# Editing a minibinder against a Clostridium kluyveri protein

The target, a predicted transcriptional regulator from Clostridium kluyveri: MMNNNTMLKTMNNHSFVDIKKHMVDDKSIYDMAEVFKALNDPTRLKIINILIVSELCVNDIANLLEISQPAISHHLKELRQLKLIKYHKKGRSVFYSLDDEHIHPLFQQCLEHVNENTKSYC

The starting binder, 68 residues long: MSKVELLEEIEDRVAETYAARIERVREKYAGDPEKAREKVKLYMKYKRQAFKIIERMIEEAIEEEAAS

Here is the predicted structure of the unmutated complex.
Amino acid sequence: MMNNNTMLKTMNNHSFVDIKKHMVDDKSIYDMAEVFKALNDPTRLKIINILIVSELCVNDIANLLEISQPAISHHLKELRQLKLIKYHKKGRSVFYSLDDEHIHPLFQQCLEHVNENTKSYC
Amino acid sequence: MSKVELLEEIEDRVAETYAARIERVREKYAGDPEKAREKVKLYMKYKRQAFKIIERMIEEAIEEEAAS
């Protein structure tokens, strides 16, 4: 058995009970999978990238990405439902913004990862 | 409004956008000054990256207009 319930390197001190105790719970895993599924879309990643720079309304996002407003609205709805973006009203307009605390660092780490690997293998 | 004009307006607001984001970080971590400083430093790096992103988008939009 592995030593005393630690997640250390030896097989003799490792048990299935210890692994399960230290794993992320099933609800969190399911929720993470839904987030990554929503992000598995190049248009949604472009929307996030633009919202890193500024808060924008649907019309401006659609103009910048050269994608129809209904398509952008659909993407924004899906991202909002997962709490990846939020909105607020300024007068008659609705402006979208990124969740600064969580999604910005996530996006940035992924971007840094793909740039390191792509450059290494050119 | 053209794509270039929109992007230039966005660029003019980047500093203000990040000042607001940094202030929210300072407020959230007011009870933990070391973590507040760490997060502010991270958002200053993000601000520099945001300027690079918008400047590249402007360059590409200008090239598109010149080519059309």

The site on the target combines nonpolar side chains, including I50, I52, V53, L56 and L64, with a more polar stretch containing D100, E101, H104 and Q108. The binder lays two helices across it. All structures and binding effects here are computed rather than measured.

Each variant edits the best binder so far, called the parent sequence, and is compared with it.

## 1. What do V14M and F51Y do?

Predicted binding stays about the same, so neither edit is kept. In helix 1, the longer M14 rests against target V53, which valine only grazed. Position 51, in helix 2, has no lasting contact with either aromatic side chain.

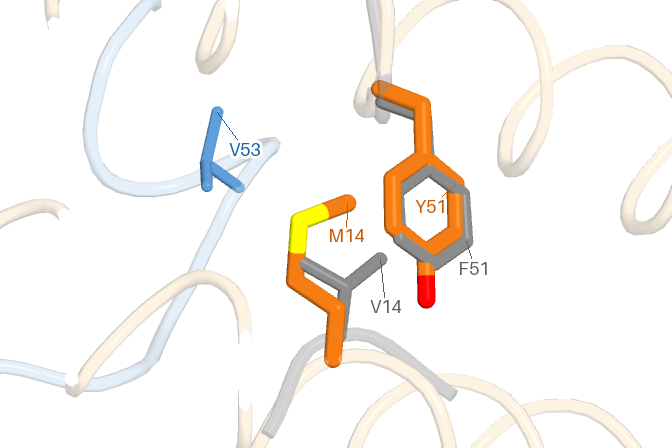
V14M and F51Y with target V53, showing old side chains in gray, new ones in orange and target residues in blue. The close-ups each come from a single predicted structure, whose polar contacts are dashed; some don't hold up in repeat predictions, and the text doesn't count them.

## 2. How do L6R, T17I and Y18F fare?

They are predicted to diminish binding sharply and are discarded. In the parent's helix 1, L6 lies against target D60 and L64, T17 skims target V53 and S54, and Y18 meets target H104 while hydrogen-bonding to the backbone of target I52. The variant cannot be placed reliably. Phenylalanine lacks the hydroxyl for that bond, a plausible cost, but no edit is isolated.

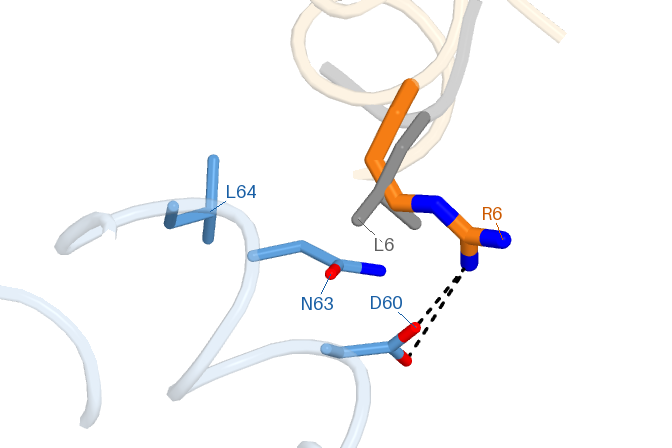
L6R with target D60, N63 and L64.

## 3. What follows from K3R, I10M and I54M?

Modelled binding is diminished, and the parent sequence stands. Binder K3 originally bonds to the backbone of target L64 and pairs with target E66, while binder I10 and I54 touch target L56 and V53, respectively. Flexible methionines might fit less well than branched isoleucines, but the new complex is too uncertain to tell.

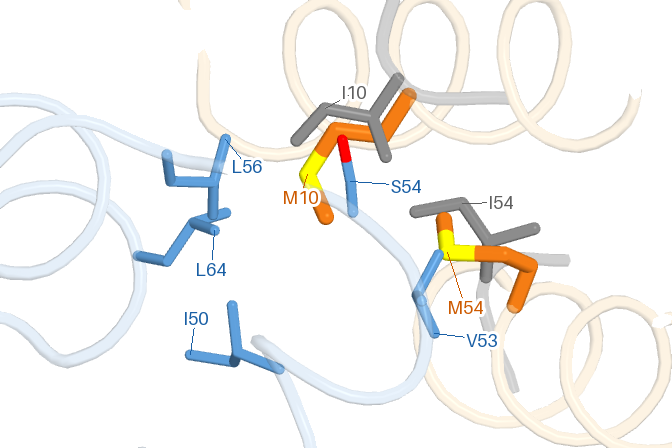
I10M and I54M with target I50, V53, S54, L56 and L64.

## 4. What happens with R21T and E64D?

This pair is predicted to diminish binding and is dropped. From helix 1, R21 hydrogen-bonds to the target backbone at L51 and I52, a reach threonine probably cannot match. In helix 2, E64D retains a negative charge at a position that lay near target E66. No dependable placement emerges, so the new contacts are unknown.

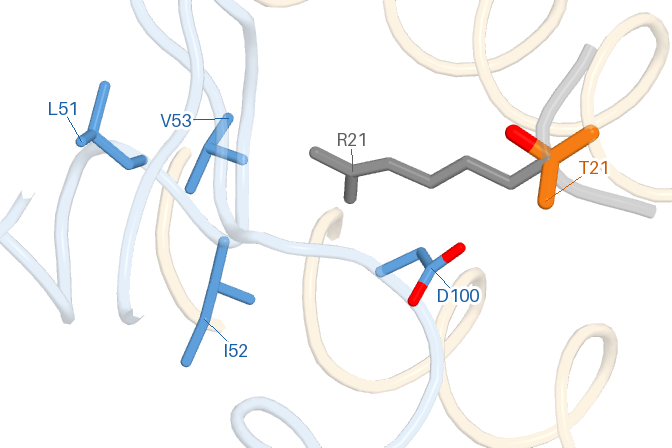
R21T with target L51, I52, V53 and D100.

## 5. Do E8L, A15G and Q49N change binding?

The prediction is essentially unchanged, and the edits are not adopted. Binder positions 8 and 15 make no consistent contact. In helix 2, the shorter N49 loses glutamine's hydrogen bond to target Q108. New contacts from binder I10 to target S54 and binder R21 to target I52 may compensate.

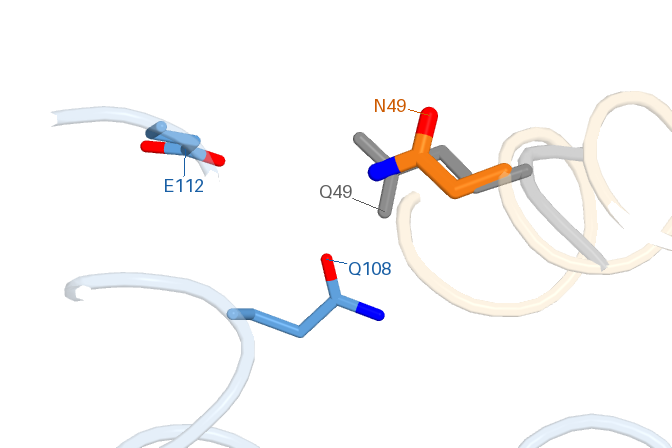
Q49N with target Q108 and E112.

## 6. What about E8L with T17I?

Together they are predicted to boost binding, and both enter the parent sequence. Binder L8 stays off the interface, while I17 brushes target E55 as well as V53 and S54. In helix 2, Y43 gains hydrogen bonds to target D100 and the backbone of target E101. A small shift in seating could be responsible, since the edited residues' own contacts explain little.

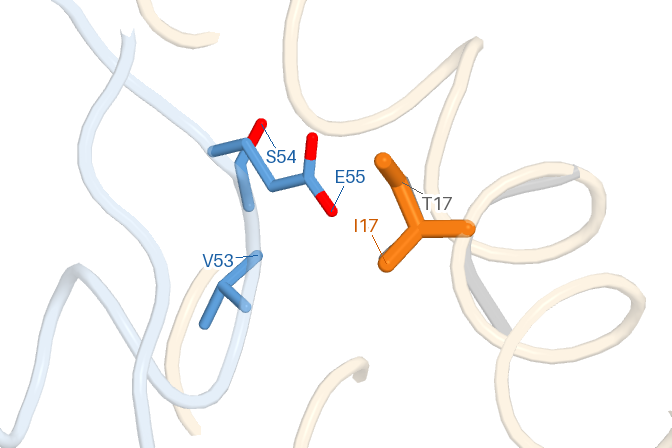
T17I with target V53, S54 and E55.

## 7. How does the binder respond to V14M and I53M?

Its predicted binding is diminished, so the parent sequence is retained. Binder M14 again settles against target V53. In helix 2, M53 keeps isoleucine's contact with target V53 but trades target I52 for N49. Binder K3 also loses its bond to the target L64 backbone, and binder A50 leaves target V53. These losses may outweigh the gains.

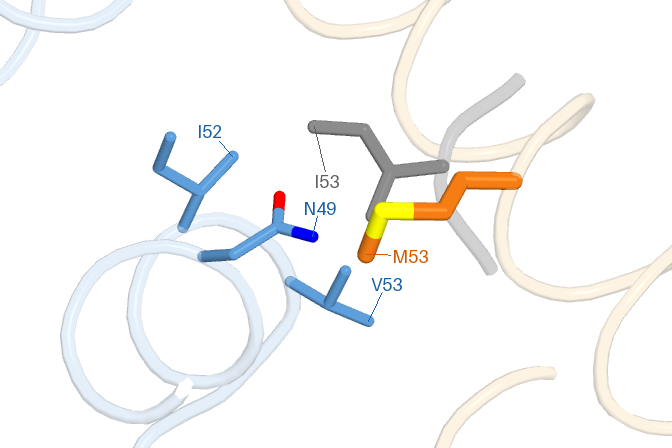
I53M with target N49, I52 and V53.

## 8. What comes of pairing L8E with I53M?

The combination is predicted to diminish binding and is set aside. Binder position 8 remains out of contact, and M53 touches target I52 and V53 as isoleucine did. The cost may lie elsewhere: despite some new contacts, including a salt bridge from binder R24 to target E55, the binder loses the links from R24 and Y43 to target D100 and from K39 to target E101.

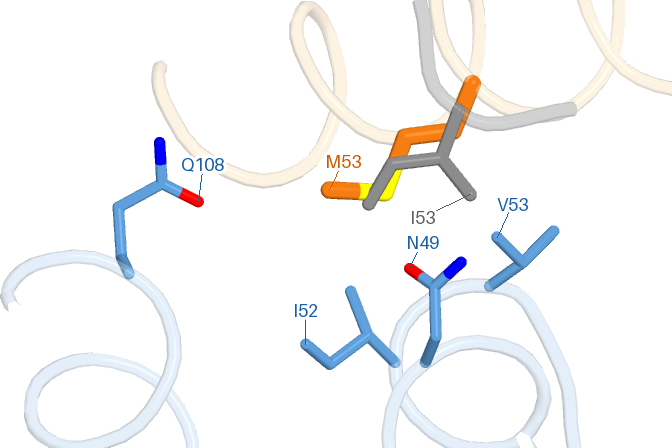
I53M with target N49, I52, V53 and Q108.

## 9. And if L6A accompanies I53M?

Diminished binding is the prediction, and neither edit is kept. The small A6 gives up target D60 and scarcely reaches target L64, while binder M53 sits against target I52 and F107. Binder I10 gains target V53, but binder R24 and Y43 again lose their bonds to target D100, suggesting that this acidic spot matters.

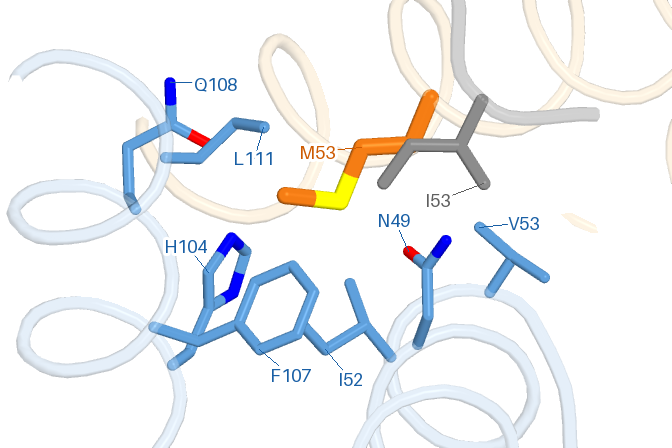
I53M with target residues including I52, V53 and F107.

## 10. What is the effect of L6W and Y46W?

The tryptophans are predicted to diminish binding and are not retained. Binder W6 keeps leucine's contacts, adds target N63 and hydrogen-bonds to target D60. In helix 2, W46 covers target H104 and P105 as tyrosine did. Although salt bridges form elsewhere, binder K3 loses its hold on target L64 and E66, perhaps displaced by the bulky ring nearby.

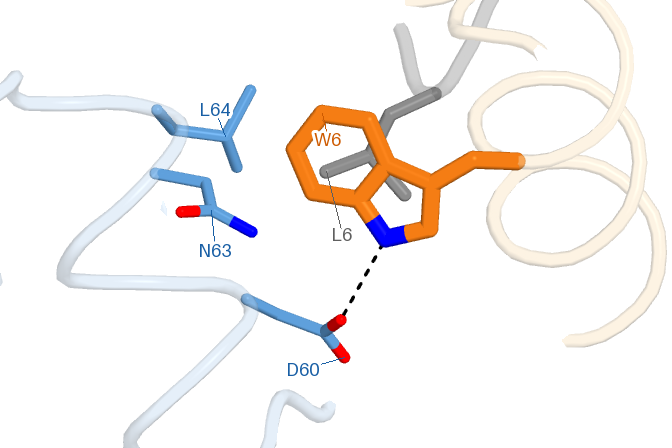
L6W with target D60, N63 and L64.

## 11. Where do M1P, V14M and F51Y lead?

They give a predicted boost in binding and are all carried forward. At the binder's tip, P1 only grazes target N63, as methionine did. Binder M14 makes fuller contact with target V53, binder Y51 remains unengaged, and binder Q49 gains a hydrogen bond to target H104. V14M and F51Y were neutral in variant 1, but the parent sequence has also changed, so proline cannot take sole credit.

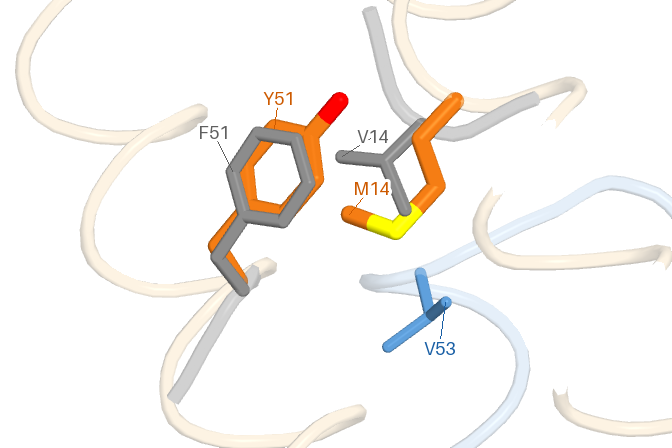
V14M and F51Y with target V53.

## 12. How do L8E, K45E and I53M act together?

Computed binding is boosted, making this the parent sequence and restoring the original E8. Neither binder position 8 nor 45 holds the target. Binder M53 exchanges target V53 for F107 while keeping I52, and binder I10 picks up target V53 as binder A50 releases it. Methionine suits an aromatic neighbour, yet it had the same partners in variant 9, so these contacts alone do not explain the gain.

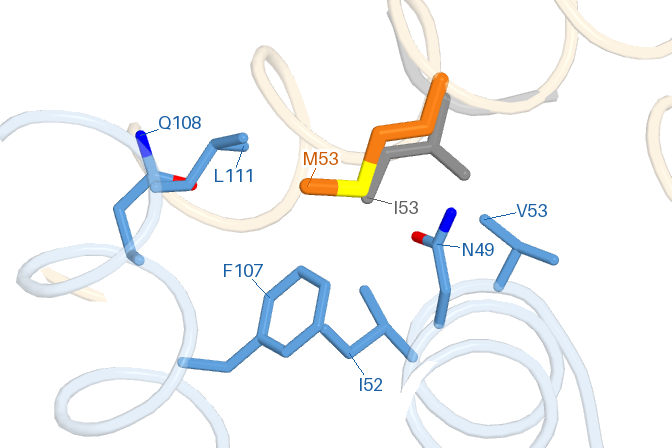
I53M with target residues including I52, V53, F107 and L111.

## 13. What do R24K and Y46N bring?

A large drop in binding is predicted, and both are rejected. In helix 1, K24 keeps the positive charge but loses arginine's salt bridge to target D100. Binder N46 bonds to that residue's backbone and still meets target H104, but no longer covers target P105. Binder R21 pairs with target D100 and releases the target L51 backbone, while binder Y43 loses its bond to target D100. The smaller side chains seem to unsettle the surrounding network.

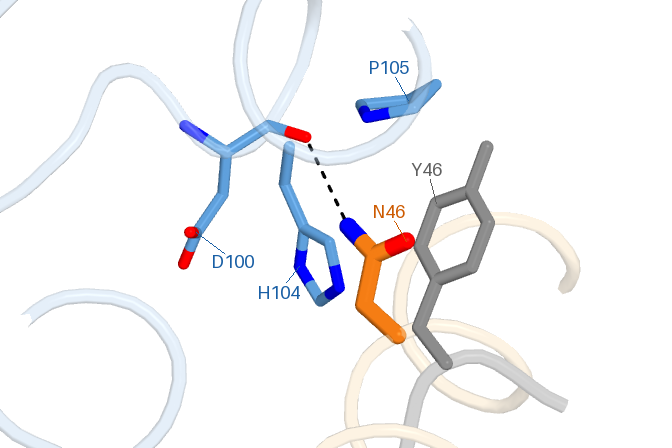
Y46N with target D100, H104 and P105.

## 14. What results from I17T and M53Q?

These edits are predicted to diminish binding greatly, leaving the parent sequence in place. Binder position 17 stays marginal. Binder Q53 hydrogen-bonds to target N49 and touches target V53, but abandons target I52 and F107. Binder Q49 also loses its links to target H104 and Q108. The new polar bonds may not repay the lost nonpolar contact, though I17T could contribute.

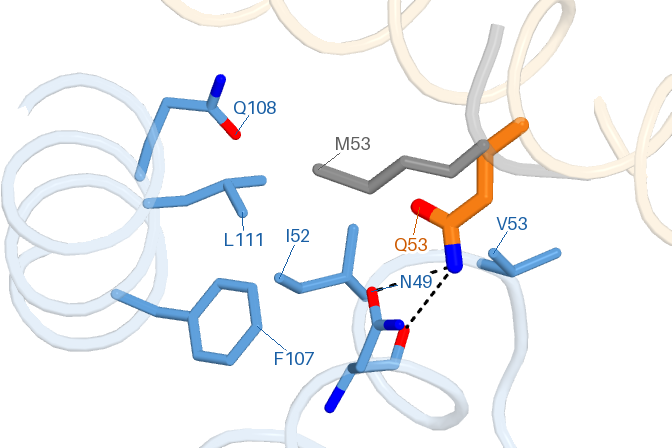
M53Q with target residues including N49, I52, V53 and F107.

## 15. How do Y18F, R21Y and Y46W affect the complex?

Modelled binding is strongly diminished, and none is kept. The variant has no trustworthy placement. In the parent sequence, Y18 and R21 bond to the target backbone, and Y46 covers target H104 and P105. Phenylalanine cannot supply Y18's bond, and tyrosine is unlikely to reproduce arginine's, which may explain the decline.

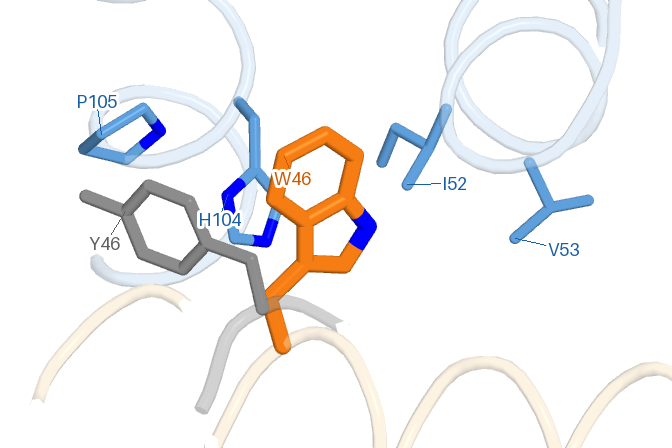
Y46W with target I52, V53, H104 and P105.

## 16. What happens with L6A and M44L?

The pair is predicted to boost binding and is adopted. Binder A6 has only a glancing contact with target L64, where leucine sat firmly, and position 44 in helix 2 has no stable target partner before or after. The contacts do not explain the improvement.

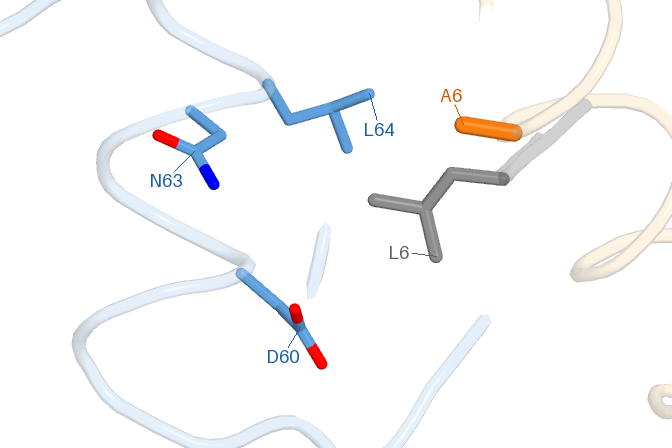
L6A with target D60, N63 and L64.

## The resulting design

Variant 16 is the best overall, with far better predicted binding than the start. It carries M1P, L6A, V14M, T17I, M44L, K45E, F51Y and I53M.

Its sequence: PSKVEALEEIEDRMAEIYAARIERVREKYAGDPEKAREKVKLYLEYKRQAYKMIERMIEEAIEEEAAS

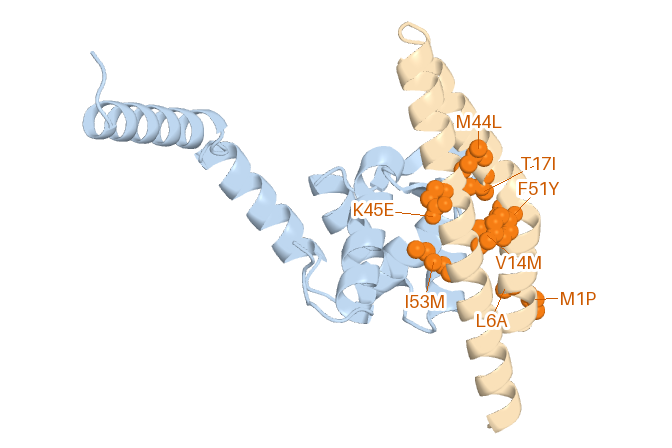
The final complex, with the target in pale blue, the binder in pale orange and side chains that differ from the start as orange spheres.

## What this target wants from a binder

The predictions favor nonpolar side chains around target V53, supplied by binder I10, M14 and I54. Binder position 53 also appears to need a nonpolar residue against target I52. Methionine there can reach target F107, but it accompanies a gain in only one of the combinations tried.

Beside this patch, they favor hydrogen-bond donors long enough to reach the target backbone at L51 and I52: tyrosine at binder position 18 and arginine at 21. The acidic target residues D100 and E101 are met by the binder's positive R24, K28 and K39 and the hydroxyls of its Y29 and Y43. Binder Y46 provides a ring over target H104 and P105, with binder Q49 reaching target H104 and Q108.

The predictions argue against replacing binder Y18, R21, R24 or Y46, putting glutamine at 53, or putting arginine or tryptophan at 6, where alanine can suffice. Each warning comes from combined edits, so the part played by any single position remains an inference.